# Designing a nanobody for a mixed polar and greasy surface

The target is a DUF1788 domain-containing protein from Lactobacillales, and the binder is a nanobody that reaches it with all three of its CDR loops. The chemical problem is one of mixture. The target site offers acids (D114, E122, E126, E156), a lone base (K80), the amides N112 and N113, and greasy or aromatic patches around Y115, V117, Y119 and V154. A binder has to answer charge with charge and grease with grease, often within the same loop. The structures and rankings here all come from computation; none was measured, and whether any of these designs really binds is unknown.

Target sequence: MRQITKRLDELREKIEVPGFFDNKGLGNEVGFYIFDYDPTDELVVREAIPQMKDYLERTQSRYKIQLFDMYDIILSFFEKRGYMEKNFQMEEKKGSLDWYEKMQKALKIATNNDYIVSYICEHLEEDAVIFITGIGKAYPIIRSHVILNNLQAVIENNPLILFFPGEYDDGKLKLFGKFEDDHYYRAFKIIEK

Starting nanobody: EVQLQASGGGFVQPGGSLRLSCAASGSTFIYLSMGWFRQAPGKEREFVSAISAIDPDKSYYADSVKGRFTISRDNSKNTVYLQMNSLRAEDTATYYCAPMLGKRPRTSYNYWGQGTQVTVSS

Backbone model:
Amino acid sequence: MRQITKRLDELREKIEVPGFFDNKGLGNEVGFYIFDYDPTDELVVREAIPQMKDYLERTQSRYKIQLFDMYDIILSFFEKRGYMEKNFQMEEKKGSLDWYEKMQKALKIATNNDYIVSYICEHLEEDAVIFITGIGKAYPIIRSHVILNNLQAVIENNPLILFFPGEYDDGKLKLFGKFEDDHYYRAFKIIEK
Amino acid sequence: EVQLQASGGGFVQPGGSLRLSCAASGSTFIYLSMGWFRQAPGKEREFVSAISAIDPDKSYYADSVKGRFTISRDNSKNTVYLQMNSLRAEDTATYYCAPMLGKRPRTSYNYWGQGTQVTVSS
Repeated sequence: MRQITKRLDELREKIEVPGFFDNKGLGNEVGFYIFDYDPTDELVVREAIPQMKDYLERTQSRYKIQLFDMYDIILSFFEKRGYMEKNFQMEEKKGSLDWYEKMQKALKIATNNDYIVSYICEHLEEDAVIFITGIGKAYPIIRSHVILNNLQAVIENNPLILFFPGEYDDGKLKLFGKFEDDHYYRAFKIIEK
Repeated sequence: EVQLQASGGGFVQPGGSLRLSCAASGSTFIYLSMGWFRQAPGKEREFVSAISAIDPDKSYYADSVKGRFTISRDNSKNTVYLQMNSLRAEDTATYYCAPMLGKRPRTSYNYWGQGTQVTVSS
């Protein structure tokens, strides 16, 4: 297992390479990338992301970095609808899964009427690299493969990096190294572990 | 990928009304903010109206059409509409619909098609 700070430096360097923003896969697909990391490094990764954004935006003007934290987007949805106190009282763990299933229905994440995808599309700037964060914080409301599939259908020219606390191997997403998601084959592991 | 078809144009007298439709194919329509644009001969394409995907009650209008035009959407039919009332000769143009990226039409995707012609007789 390589040191997280070195892997984060390599990530920054890869994004920094001239042409990264304009690099497209076969068939004019934009690059969807996954940066998987050991969940015990979460705080290091969280602190590094805004620093990486500031650095990349200072050192060139071709693109911005737009951060979309899944948990923050979910909070904004529930704040708009007055659900905040009811939805985030997590003290009753026996009912928490049932409540999360109801929240998932309300967000319609599995049904194509996905507030999160619409939110990203409405706020996305043309010259931006997308950083998706907060996957661990949003479990089990959000499934990574669902977000990636739905975004792939609507994101045309913005490279995307999903910061994933777990493992991504052979298209298999395993959150926290434990919770298997469905497969997603259209992304690249951007930095080896 | 979304495919767009604008329709509903025609010939109308000043003061009349028309309703334009923009039908989308595919399942991604519900994620997209949508806009209407128009282009008169010899002029640049200009913004007419837009409607938010996340708040369908939020709509935006160019000053020249405020109070006369109303944008709406029906996600069950994958369609966006433009109700045009109190039409004027200067509204004569080819009208186009497009998905939005933020506050601008998506420029990396060629959605403009042939549009639909609106002619308001003088």

Numbering runs sequentially along each chain, so it may differ from standard antibody schemes. Each mutant is compared with the baseline, the best design so far.

1. The first replacement is S to R at position 108, in CDR3. The mutant ranks worse, and the baseline stays. In the baseline, the binder's S108 hydrogen-bonds to the target's E156. Arginine carries a charge opposite to that of E156, yet the model doesn't settle on a reliable placement for it. Perhaps its bulk is the difficulty where a small serine fits, but the contacts can't confirm that.

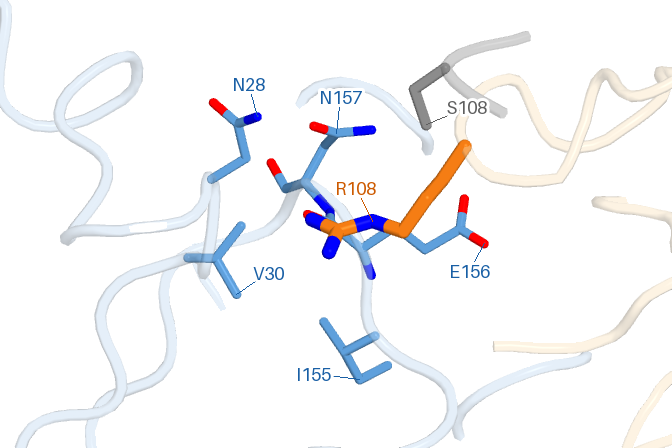
S to R at position 108, with the old side chain in gray, the new one in orange and target residues including I155 and E156 in blue; the mutant is laid onto the earlier design's pose. In every panel, a dashed line is a polar contact in that particular model; the text goes by what most predictions agree on, which may be fewer bonds.

2. In CDR2, S becomes Y at position 52. The modelled interaction gets weaker, so the baseline is unchanged. The binder's S52 hydrogen-bonds to the target's E122, and no dependable position emerges for the tyrosine. Tyrosine also has a hydroxyl, so polarity alone doesn't account for the drop; its much larger ring may be what fits poorly.

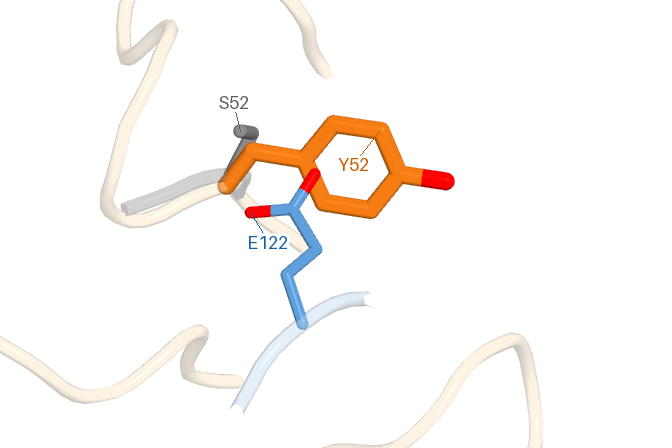
S to Y at position 52 near the target's E122, with the mutant laid onto the earlier design's pose.

3. The same position now takes proline: S to P at position 52. This mutant is predicted to bind far more weakly, and serine remains in the baseline. Proline's side chain has no polar group with which to replace serine's hydrogen bond to the target's E122, which probably contributes to the loss. The modelled pose is itself uncertain, so the explanation is too.

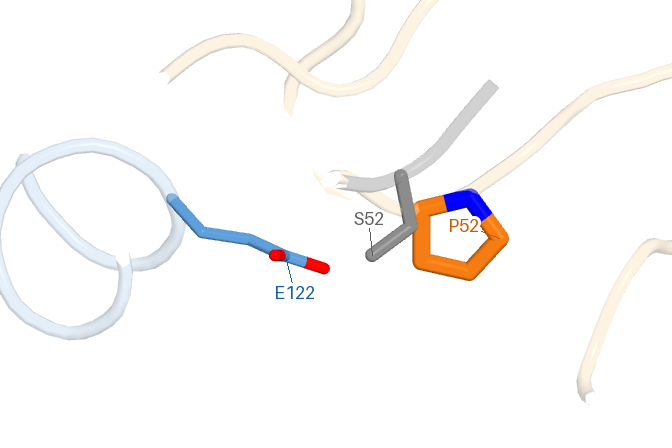
S to P at position 52, with the target's E122.

4. Still in CDR2, I gives way to K at position 54. The modelled interface deteriorates sharply, and the baseline holds. The binder's I54 nestles against Y115, S118, Y119 and E122 of the target, and its backbone also hydrogen-bonds to E122. Lysine gets no trustworthy placement. A likely reason is that a charged side chain is a poor substitute for a greasy one beside two tyrosines, even with an acid close by.

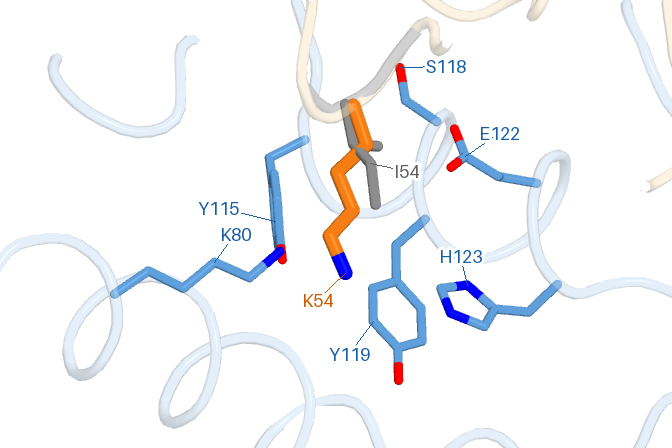
I to K at position 54, with target residues including Y115, Y119 and E122; the mutant is laid onto the earlier design's pose.

5. Attention moves to CDR1, with Y to L at position 31. The mutant ranks far better and becomes the new baseline. The binder's Y31 rests against D114, V117 and V154 of the target. L31 gives up V154 but keeps the other two, adds N112 and N113, and makes a backbone hydrogen bond to S118, replacing one from the neighboring I30. Elsewhere in the binder, L32 and L101 now touch the target's C121, and L101 also reaches E156. Leucine's smaller, fully greasy side chain may simply suit this patch better than a bulky aromatic ring.

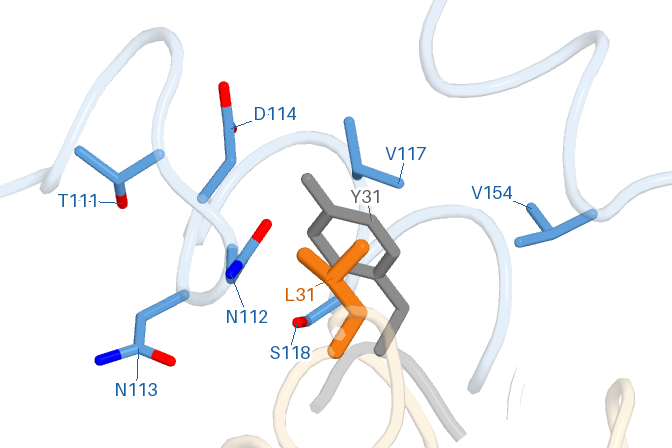
Y to L at position 31, with target residues including N112, N113, D114 and V117.

6. Next door, I becomes R at position 30. The modelled interface improves, and arginine is carried forward. Both side chains lie against the target's N113, so the listed contacts don't explain the gain. One modest inference is that a polar side chain is better company for an asparagine than a greasy one.

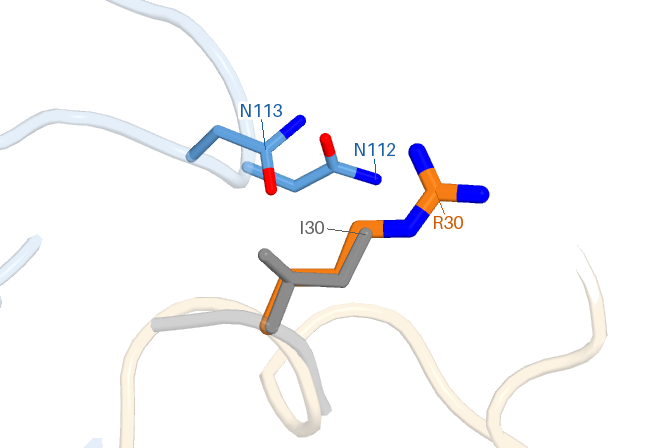
I to R at position 30, with the target's N112 and N113.

7. In CDR3, N is exchanged for Q at position 110. The ranking is essentially level, and the baseline keeps its asparagine. Neither side chain holds a steady contact with the target, and the two share the same amide chemistry, so a flat result is unsurprising.

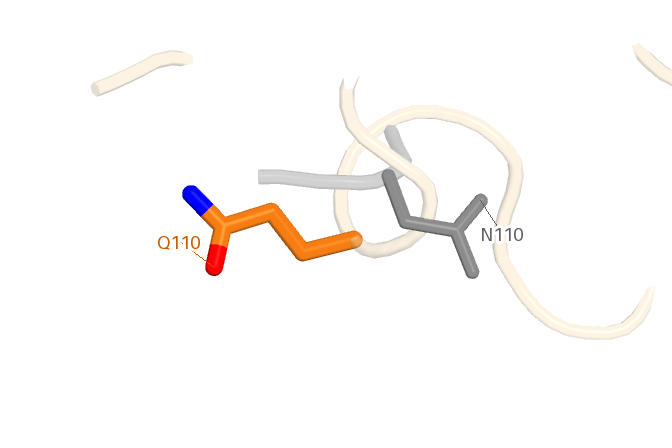
N to Q at position 110, with the old binder laid onto the new pose and no target residue close enough to be drawn.

8. Two replacements arrive together: D to N at position 55 in CDR2, and R to L at position 104 in CDR3. The pair is predicted to bind far more weakly and is not kept. In the baseline, the binder's D55 forms a salt bridge with the target's K80, and its R104 forms one with E126. N55 retains only a fleeting contact with K80, while L104 still lies against E126 but without the charge pairing. Losing two salt bridges at once is a reasonable explanation, though this mutant can't say which matters more.

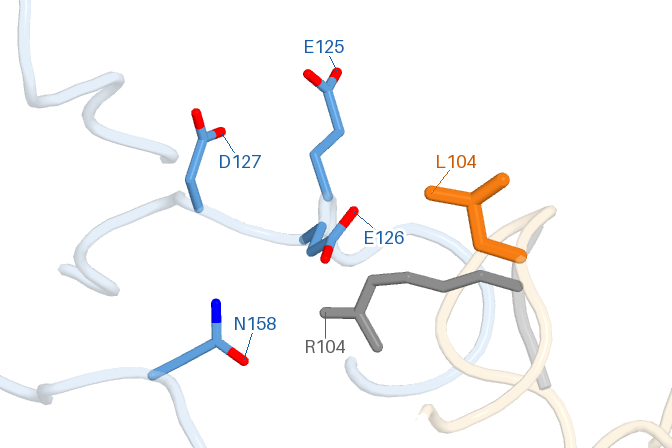
R to L at position 104, with target residues including E125 and E126.

9. Another pair follows: S to N at position 33 in CDR1, and T to K at position 107 in CDR3. Together they rank worse, leaving the baseline as it was. The binder's S33 hydrogen-bonds to the target's E122; N33 only leans against it. K107 gains a salt bridge with E126 and keeps a backbone hydrogen bond to E156, but the side-chain bond that T107 made to E156 is gone. Hydrogen bonds from A53, I54 and R106 of the binder vanish too. The new salt bridge apparently doesn't make up for these losses, whose source can't be assigned to either replacement.

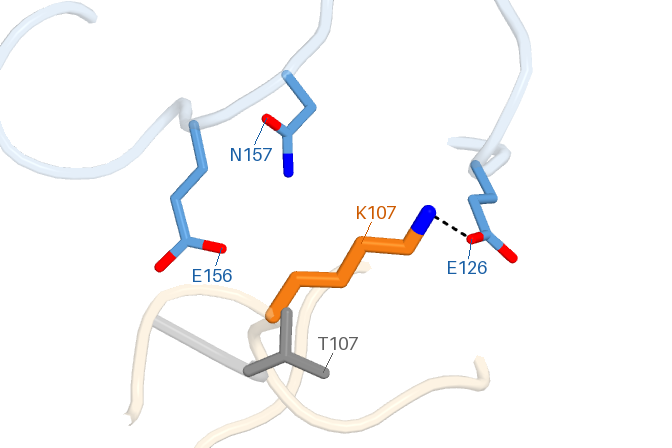
T to K at position 107, with the target's E126, E156 and N157.

10. CDR1 changes at two places: R to N at position 30, and S to A at position 33. The modelled interaction gets stronger, and both replacements join the baseline. The binder's N30 still lies against the target's N113 and now hydrogen-bonds to it as well, a natural match between two amides. A33 trades serine's hydrogen bond to E122 for simple packing. The new bond at position 30 may drive the gain, but the two effects were never separated.

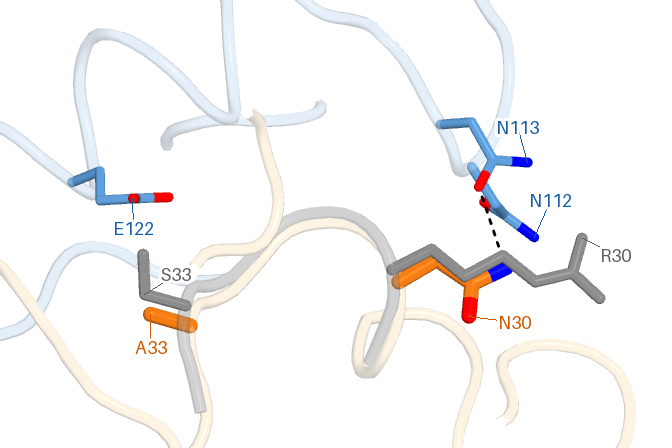
R to N at position 30 and S to A at position 33, with the target's N112, N113 and E122.

11. Position 31 returns, this time with L to K. The mutant ranks worse, so leucine stays. K31 keeps its backbone hydrogen bond to the target's S118 and its contact with N112, but loses N113, D114 and V117; the binder's L32 also lets go of V154. Lysine's charge probably suits the greasy V117 poorly, and no salt bridge with D114 appears in compensation.

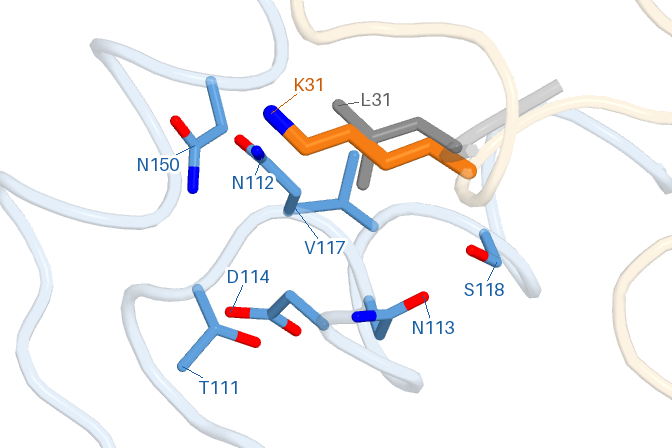
L to K at position 31, with target residues including N112, N113, D114 and V117.

12. In CDR3, R is replaced by K at position 106. Nothing much changes in the ranking, and the baseline keeps arginine. Both side chains form a salt bridge with the target's E156 and pack against it. The hydrogen bond to the target's backbone shifts from A153 to V154, while packing on V154 is lost, both at this position and from the binder's L32. These small differences seem to carry little weight in the prediction.

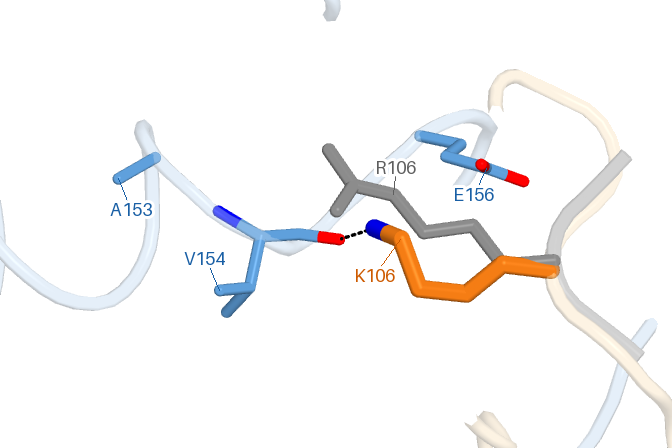
R to K at position 106, with the target's A153, V154 and E156.

13. Also in CDR3, G becomes L at position 102. The mutant is predicted to bind far more weakly, and glycine remains. G102 shares a backbone-to-backbone hydrogen bond with the target's C121. L102 loses it and lies against E125 instead. Neighboring contacts rearrange: the binder's L101, R106 and Y109 find new partners, while N30, L32 and L101 each lose an old one. A bulky side chain where there was none probably disturbs the close backbone pairing.

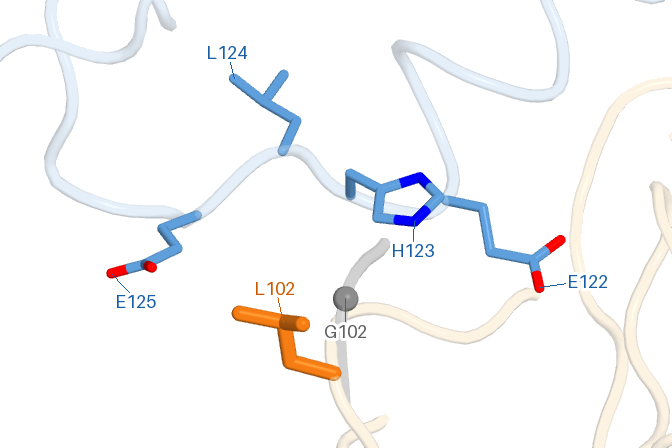
G to L at position 102, with the target's E122, H123, L124 and E125; the old binder is laid onto the new pose.

14. One position along, K turns into S at position 103. The prediction is a near tie, and the baseline is retained. Lysine and serine alike make only glancing contact with the target's L124, so there is little interaction here to win or lose.

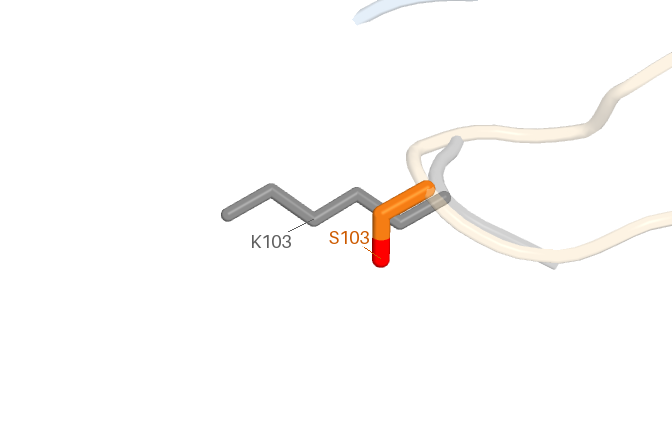
K to S at position 103, with no target residue close enough to be drawn.

15. Position 106 is tried again, now with R to M. This mutant ranks about level with the baseline, which stands. M106 gives up both the salt bridge with the target's E156 and the hydrogen bond to the backbone of A153, yet still packs on V154 and E156. Since arginine, lysine and methionine all rank alike, contact with E156 may matter more here than charge.

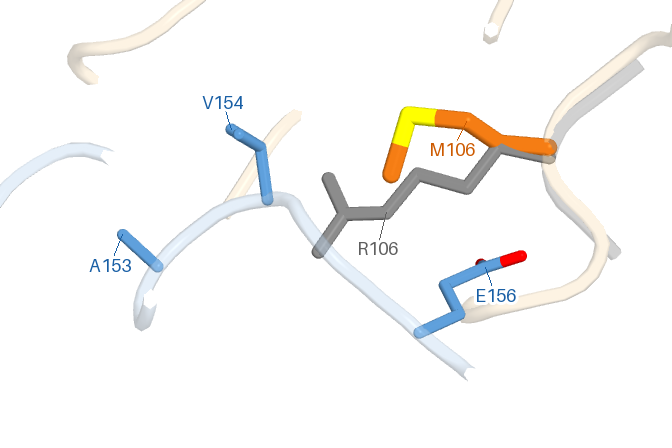
R to M at position 106, with the target's A153, V154 and E156.

The best design overall is therefore the mutant that brought in N30 and A33, on top of the earlier L31. It ranks far better than the starting nanobody, and its predicted interface is confident.

Final nanobody: EVQLQASGGGFVQPGGSLRLSCAASGSTFNLLAMGWFRQAPGKEREFVSAISAIDPDKSYYADSVKGRFTISRDNSKNTVYLQMNSLRAEDTATYYCAPMLGKRPRTSYNYWGQGTQVTVSS

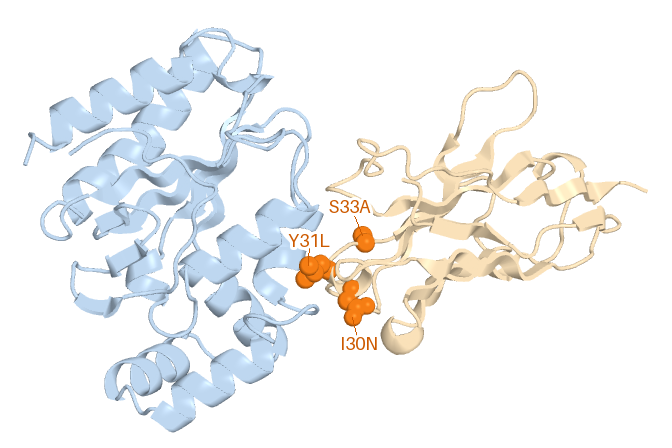
The whole final complex, with the target in pale blue, the binder in pale orange and the side chains that differ from the start as orange spheres.

What does this target want from a binder? The predictions favor a greasy, medium-sized side chain at position 31, facing the target's N112 to V117 stretch: leucine outranks both tyrosine and lysine. Beside it, position 30 seems to want a polar side chain toward N113. Arginine improves on isoleucine there, and asparagine may do better still, although it was tested only alongside alanine at position 33.

In CDR2, the predictions favor a small serine at position 52, near the target's E122, and a greasy isoleucine at 54, against Y115 and Y119. Bulk or proline at the first and charge at the second are best avoided. In CDR3, glycine at 102 appears valuable for its backbone pairing with C121, and serine at 108 is preferred to arginine beside E156.

The salt bridges from D55 to K80 and from R104 to E126 look worth keeping as a pair, though their separate worth is unknown. Not every charge pairing pays, however: position 106 tolerates losing its own, and a new one at 107 came with a poorer ranking, in a mutant that also changed position 33. Positions 103 and 110, with little or no target contact, accepted the single replacement tried at each, so they may offer freedom to adjust other properties.